# Reading an antibody interface on Perkinsus BolA-like protein 1

An arginine near the N-terminus of BolA-like protein 1 from Perkinsus marks one end of this site, forming a salt bridge with the starting antibody Fv. From there the interface runs along a helix and across a neighbouring strand. Every structure here is computed, and every verdict on binding comes from a prediction, not a measurement.

Target: MSRATYTAILRKVTDRLKPTLINIIDDSAKHASHAPMRGSDRLETHFRVEVVSDGFKGLNRVQRQKLMYSILSEEMDSNPGGTVHALSMSCKTPDEVNNSNH

Starting Fv: VH: QVQLVQSGAEVKKPGSSVKVSCKASGGSSNNYFLSWVRQAPGQGLEWMGGIIAEIGYANYAQKFQGRVTITADESTSTAYMELSSLRSEDTAVYYCARKTIGFHSLLAFDIWGQGTMVTVSS VL: DIQMTQSPSTLSASVGDRVTITCRASQSKSSFGAWYQQKPGKAPKLLIYKASNLLSGVPSRFSGSGSGTEFTLTISSLQPDDFATYYCQQSTILEATFGGGTKVEIK

Predicted complex (target, then binder):
């Protein structure tokens, strides 16, 4: 699959958090080197992830971030085989989304 | 423009199983939730379950848990719904429908198949 | 599983009437309600998504409102093409639940 990391994020977050909404944006092309690349391979390095889940209930912002990094630990470039350098995240409960939308 | 084309009508006996296919053509999105929705004659719409085809993650309505299996073959862009232990009450039109799950999601089914009539008669 | 209660089940109206259809969910998983129109022998057609957004090509006489557990579809001036059955839906990315439907008939 040409989107192995994207697919892993979608799978792991869906399995662990059963979200009501998930949005995964691969921004890697915006941060790719301008140097010529051999072949068509690219690394998946930059993601924005929006997740709405009851799994965040009772967790503060820091705890939610820790949970997400725990779920995606193998994908982060701090681990062998991981490629994700930057992960921007929005983690909310359905109640938090409903109240902010009126 | 994505189109969903379903397999043809089926006549089945009670106790048997049916497998309906739903093939997507057109478009390029792999980021969708494909669902099966049935409608018995004169009745309303009933969601049975769906699958995120890219990851093979299926979720089912509680009423159908244990009788329905939804699968997808990403290489052929085809999803399948198999309903087992058929009863006369399962006589219905079976629709496939999809919604995107990414940043363009409407959280609603904007693309529907033509429907597959399944008749269960003794 | 969320239960959706749609009312009325049948509605008799004349061309030009204002029609209002209501759905209530047993609990809110999102503020996102959808509305579908269905004519006999045809697949449902999406009209409104995320409670109040008209899908492109849907006449402006259709409107939606609501949030949480209650959603409303309004047809401001009923036209002959609008005699059909209407369904509400609440959905997450992993599930959906439809209301029981409202058949809008000629009075």
């Amino acid at each position: 699959m040409s989107r192995a990391t994207y697919t892993a994020i979608l799978r792991k977050v869906t399995d662990r958090l059963k979200p009501t909404l998930i949005n995964i944006i691969d921004d890697s092309a915006k941060h790719a080197s301008h140097a010529p690349m051999r072949g068509s391979d690219r690394l998946e390095t930059h993601f924005r992830v929006e997740v709405v889940s009851d799994g965040f209930k009772g967790l503060n912002r820091v705890q939610r971030q820790k949970l997400m990094y725990s779920i995606l630990s193998e994908e982060m470039d701090s681990n062998p085989g991981g490629t994700v350098h930057a992960l921007s995240m929005s983690c909310k409960t359905p109640d938090e989304v409903n109240n902010s939308n009126h | 423009q994505v189109q969903l084309v379903q397999s043809g009508a089926e006549v089945k006996k009670p106790g048997s199983s049916v497998k309906v296919s739903c093939k997507a053509s057109g478009g390029s999105s792999n980021n969708y939730f494909l669902s099966w929705v049935r409608q018995a004659p004169g009745q309303g719409l009933e969601w049975m379950g769906g699958i995120i085809a890219e990851i093979g993650y299926a979720n089912y309505a509680q009423k159908f848990q244990g009788r329905v299996t939804i699968t997808a073959d990403e290489s052929t862009s085809t999803a399948y719904m198999e309903l087992s232990s058929l009863r006369s009450e399962d006589t219905a039109v079976y629709y496939c429908a999809r919604k995107t799950i990414g940043f363009h999601s409407l959280l609603a089914f904007d693309i529907w198949g033509q429907g597959t009539m399944v008749t269960v008669s003794s | 599983d969320i239960q959706m209660t749609q009312s009325p089940s049948t509605l008799s109206a004349s061309v030009g009437d204002r029609v209002t259809i209501t759905c209530r969910a047993s609990q809110s998983k999102s503020s996102f309600g959808a509305w579908y129109q269905q004519k006999p022998g045809k697949a449902p057609k999406l009209l409104i998504y995320k409670a109040s957004n008209l899908l492109s090509g849907v006449p402006s006489r259709f409107s939606g409102s609501g949030s949480g557990t209650e959603f409303t579809l309004t047809i401001s001036s009923l036209q002959p093409d609008d005699f059909a059955t209407y369904y509400c839906q609440q959905s997450t990315i992993l599930e959906a639940t439809f209301g029981g439907g409202t058949k809008v008939e000629i009075k």

H: and L: mark the antibody's heavy and light chains, each numbered sequentially, and unprefixed residues belong to the target. Each round is compared with the working design, the best so far.

## Round 1: L:S30->I and L:L94->Y

L:S30 in CDR-L1 grazes N98, while L:L94 in CDR-L3 rests against T14 and K18. The pair is predicted to destabilize the complex severely and is dropped. No reliable pose emerges, so contacts cannot explain the loss or assign it to either replacement.

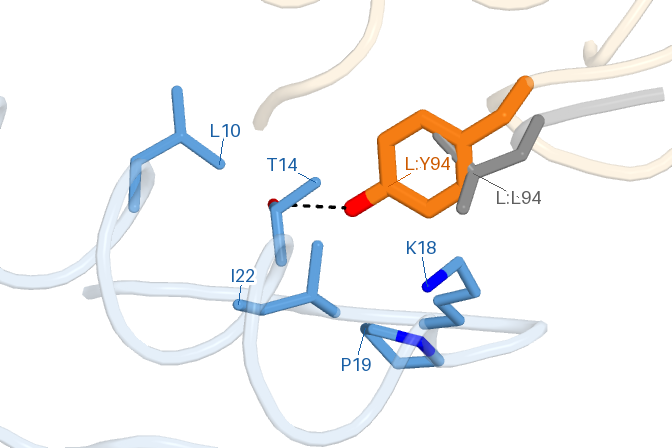
L:L94->Y near T14, K18 and P19, with the old side chain gray, the new one orange and target residues blue. Only one of the repeated predictions is pictured each time, with dashes for its possible hydrogen bonds; the text counts only contacts that most of the models share.

## Round 2: H:F103->Y and L:S30->I

H:F103 in CDR-H3 lies against I25 and makes a backbone hydrogen bond to N23, while L:S30 has only its faint contact with N98. This variant outperforms the start in silico and becomes the working design.

H:Y103 keeps the hydrogen bond but leaves I25, and L:I30 packs against T20. Isoleucine plausibly offers the strand more nonpolar surface than serine, though the replacements share the credit. Its presence here also shifts suspicion for round 1 toward L:L94->Y.

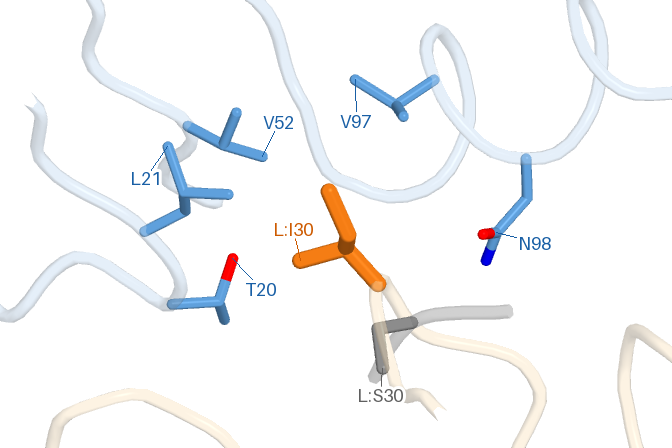
L:S30->I with T20, L21, V52, V97 and N98.

## Round 3: L:I93->L

L:I93 in CDR-L3 covers P19, T20, L21 and I22 and bonds backbone to backbone with T20. The leucine version comes out ahead in the prediction and is carried forward.

L:L93 retains everything except the L21 contact, so added contacts do not explain the gain. Leucine branches farther from the backbone and may simply fit more comfortably.

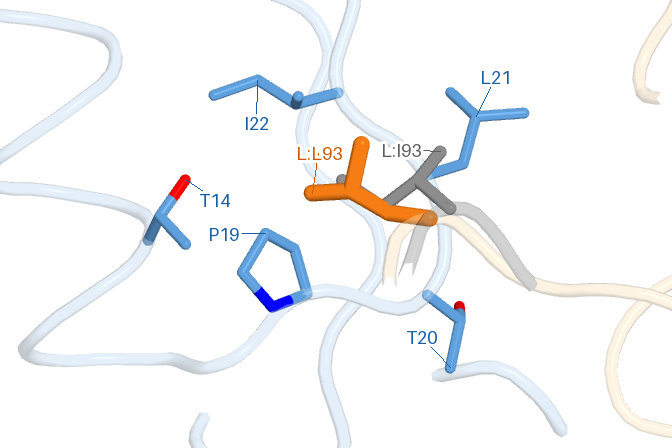
L:I93->L beside target residues P19 through I22.

## Round 4: H:G102->N and L:L94->F

H:G102 in CDR-H3 brushes I22 and N23, and L:L94 sits on T14 and K18. The result is expected to be a much weaker binder and is discarded.

H:N102 stays peripheral, while L:F94 adds P19. Some contacts appear elsewhere, but H:Y57 loses D15, H:Y103 loses its bond to N23, and L:K29 loses a salt bridge to target D54. Both aromatics tried at L:94 accompany large losses, suggesting that a ring is too bulky there, although neither is tested alone.

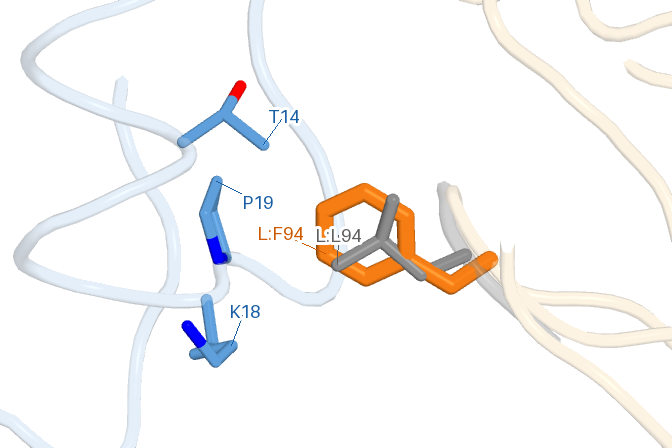
L:L94->F with T14, K18 and P19.

## Round 5: H:G102->N and L:K29->I

The same glycine replacement now accompanies one in CDR-L1, where L:K29 has its salt bridge to D54 and a backbone hydrogen bond to N98. Together they are predicted to be advantageous, and both join the working design.

L:I29 only skims N98, and H:N102 still makes little contact. H:Y103 loses its N23 bond and L:L93 its T20 packing, but H:N30 and H:N31 engage R3, and H:I101 meets L10. The gain may come from a small shift of the whole interface, with neither replacement isolated. The salt bridge appears dispensable, and L:F94 looks the likelier culprit in round 4.

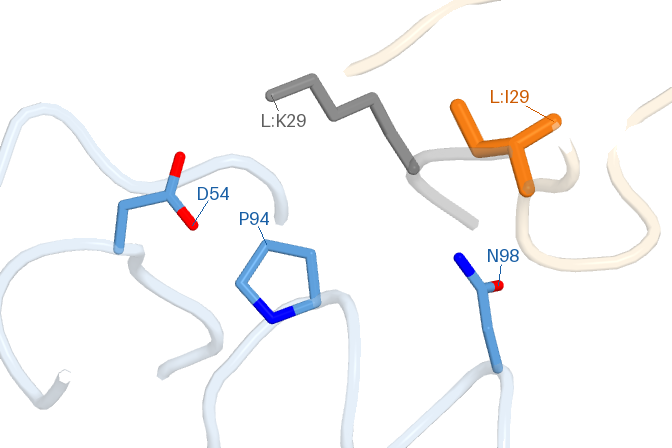
L:K29->I near target D54, P94 and N98.

## Round 6: H:I101->E and H:Y103->F

In CDR-H3, H:I101 touches L10, while H:Y103 now lies across L21, N23 and V52 and pairs its backbone with I22. The variant falls far behind in the prediction and is set aside.

Neither new residue holds a steady contact, and CDR-H1 loses R3. A carboxylate facing leucine would shed water without finding a partner, a plausible cause, but the missing tyrosine hydroxyl may matter too.

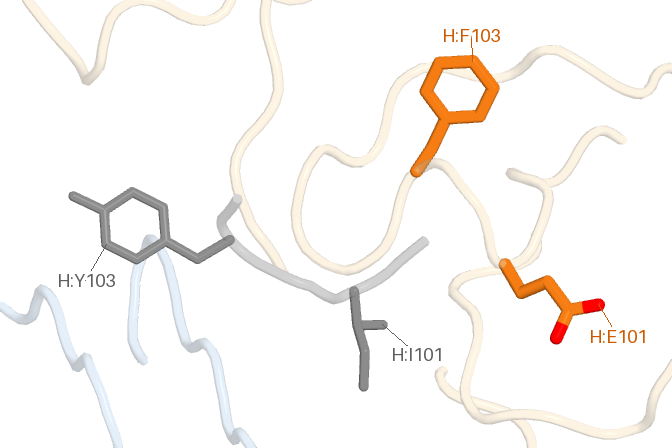
H:I101->E and H:Y103->F, with the old binder laid onto the new pose and no target residue close enough to draw.

## Round 7: H:N30->S and H:L107->Y

H:N30 in CDR-H1 leans on R3, and H:L107 in CDR-H3 just reaches L21. This combination underperforms in silico, so the working design stands.

H:S30 lets go of R3 and H:Y107 packs against L21. Meanwhile, hydrogen bonds vanish from H:N31 to Y6, H:Y103 to I22 and L:S28 to N98. The larger ring may gain its contact by displacing its neighbours.

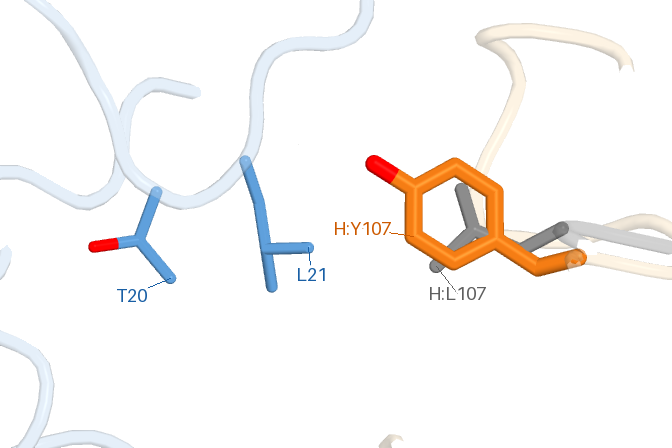
H:L107->Y next to T20 and L21.

## Round 8: H:E54->I

H:E54 in CDR-H2 supplies the salt bridge to R3 and a hydrogen bond to T7. Isoleucine is predicted to be tolerated, with no clear gain, and is not kept.

H:I54 packs against L10 instead. CDR-H1 loses R3, but H:N31 packs on Y6, and H:N102 contacts N23 and bonds to the backbone of I24. These new interactions seem to offset the lost polar ones.

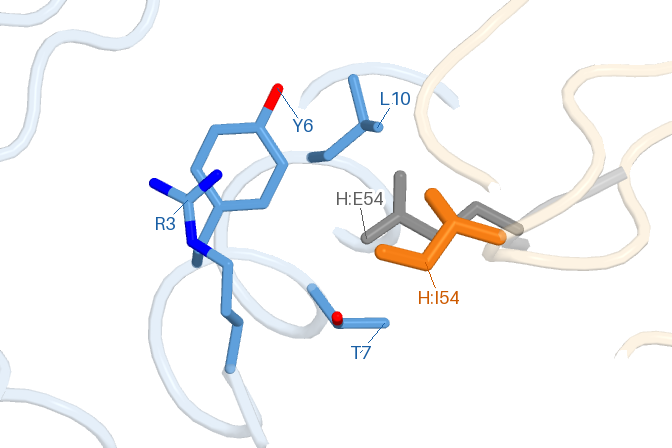
H:E54->I among R3, Y6, T7 and L10.

## Round 9: H:N30->S

This time H:N30, which rests on R3, is replaced alone. The prediction is essentially unchanged, and asparagine stays. Serine hardly reaches R3, so that contact seems to be worth little, which points to H:L107->Y as the likely problem in round 7.

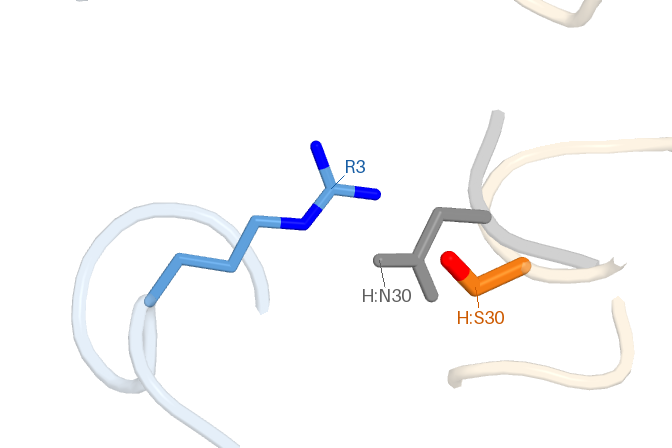
H:N30->S beside R3.

## Round 10: H:K99->A

H:K99, at the base of CDR-H3, has no steady contact with the target. Alanine is predicted to be highly damaging and is rejected. The model finds no dependable pose, leaving the cause uncertain. The lysine may support the loop's shape from within the antibody.

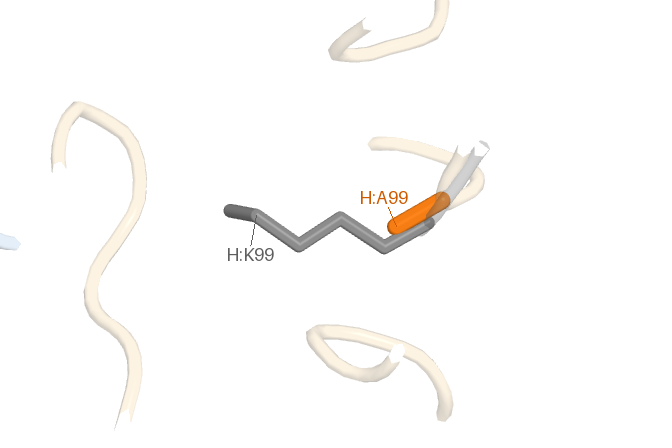
H:K99->A, with no target residue close enough to draw.

## Round 11: L:I29->Q and L:L93->M

L:I29 skims N98, while L:L93 packs against P19 and I22 and pairs with the T20 backbone. The variant comes out about level in the prediction and is not adopted.

L:Q29 remains marginal, and L:M93 preserves leucine's contacts while adding T14. Methionine, also nonpolar and without a beta branch, appears to fill the same role.

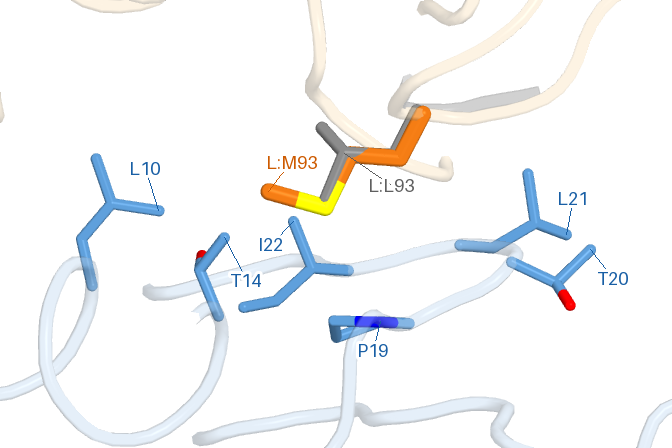
L:L93->M with T14 and P19 through I22.

## Round 12: H:E54->I and L:T92->S

H:E54 bonds to R3 and T7, and L:T92 in CDR-L3 touches T20. Predicted binding is about the same, so the working design stays.

H:I54 settles against Y6 and L10, and L:S92 still touches T20, although CDR-H1 loses R3 and L:S28 loses its N98 bond. Given round 8, the threonine methyl seems to contribute little.

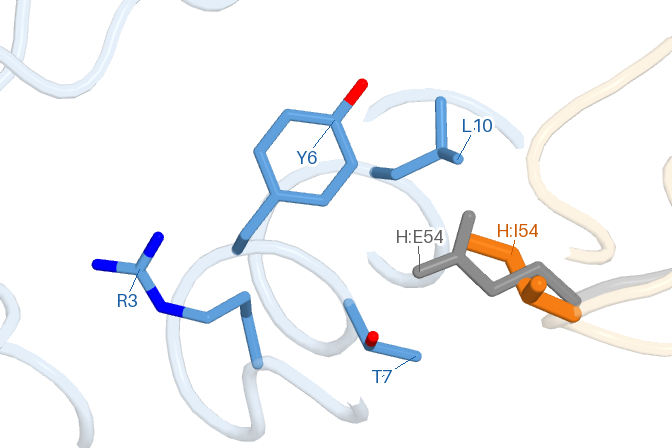
H:E54->I in round 12, with R3, Y6, T7 and L10.

## Round 13: L:G33->V

L:G33 in CDR-L1 makes no lasting target contact. Valine is neutral in silico and is left out. It also stays off the target, though H:N102 gains N23, and H:Y103 packs on I22 and bonds to E50. There seems to be room for it, but the extra contacts bring no clear benefit.

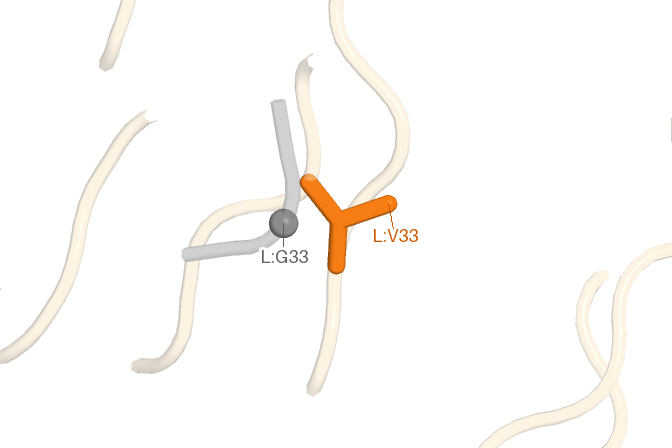
L:G33->V, with no target residue near enough to show.

## Round 14: H:I52->L and L:F32->Y

H:I52 in CDR-H2 grazes L10, and L:F32 in CDR-L1 packs against L21. The pair is expected to give a weaker binder and is dropped.

H:L52 just brushes T14, while L:Y32 loses steady contact. Some packing appears on I22 and N98, but the backbone hydrogen bonds to both disappear. A hydroxyl may suit the nonpolar L21 surface poorly, though the heavy-chain replacement could also contribute.

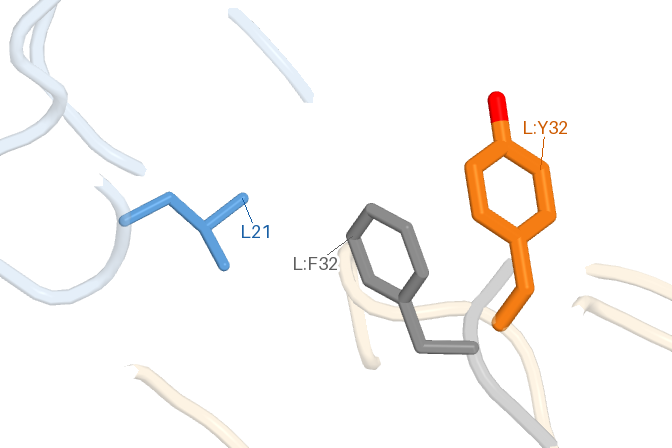
L:F32->Y near L21.

## Round 15: L:S28->N and L:L93->P

L:S28 in CDR-L1 makes a backbone hydrogen bond to N98, and L:L93 combines packing on P19 and I22 with backbone pairing to T20. The variant underperforms by a wide margin in silico and is rejected.

No trustworthy pose remains. Proline lacks an amide hydrogen and restricts the backbone, so it could disrupt the pairing that isoleucine, leucine and methionine all preserve. A role for L:N28 cannot be excluded.

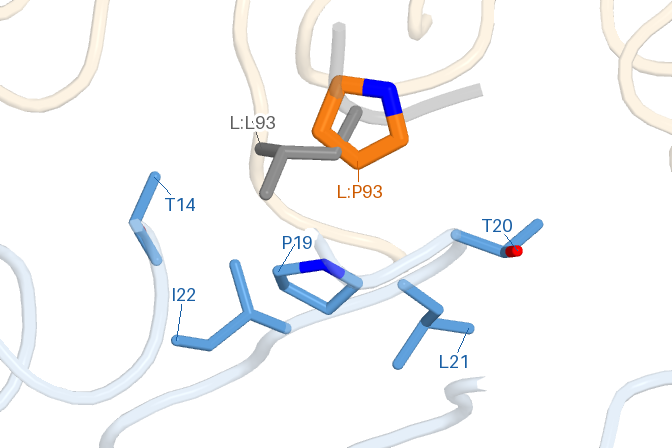
L:L93->P with T14 and P19 through I22.

## The final design

The best design is the one from round 5, carrying H:G102->N, H:F103->Y, L:K29->I, L:S30->I and L:I93->L. Its interface is modelled with confidence, and it is expected to be a far stronger binder than the start.

Final Fv: VH: QVQLVQSGAEVKKPGSSVKVSCKASGGSSNNYFLSWVRQAPGQGLEWMGGIIAEIGYANYAQKFQGRVTITADESTSTAYMELSSLRSEDTAVYYCARKTINYHSLLAFDIWGQGTMVTVSS VL: DIQMTQSPSTLSASVGDRVTITCRASQSIISFGAWYQQKPGKAPKLLIYKASNLLSGVPSRFSGSGSGTEFTLTISSLQPDDFATYYCQQSTLLEATFGGGTKVEIK

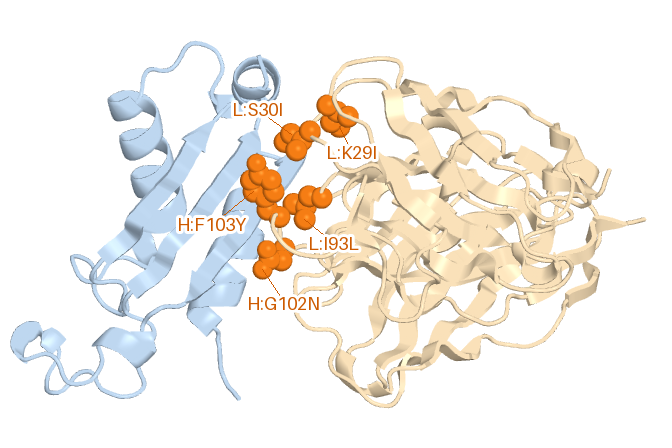
The final complex, with the target pale blue, the binder pale orange and side chains that differ from the start as orange spheres.

## What this target wants

The predictions favor nonpolar packing around backbone hydrogen bonds along T20 to I22. L:93 pairs with T20 and suits leucine or methionine, while tyrosine at H:103 pairs with I22. Isoleucine at L:30 and phenylalanine at L:32 cover L21. On the helix, the favored design places the aliphatic H:I55, H:I101 and L:L94 against L10, R11 and T14. The contacts with R3 are negotiable: H:54 accepts glutamate or isoleucine, and H:30 asparagine or serine.

The models argue for keeping H:K99, even though it has no steady target contact. With less certainty, since these changes come in pairs, they argue against aromatics at L:94, tyrosine at H:107 or L:32, a negative charge at H:101 and proline at L:93.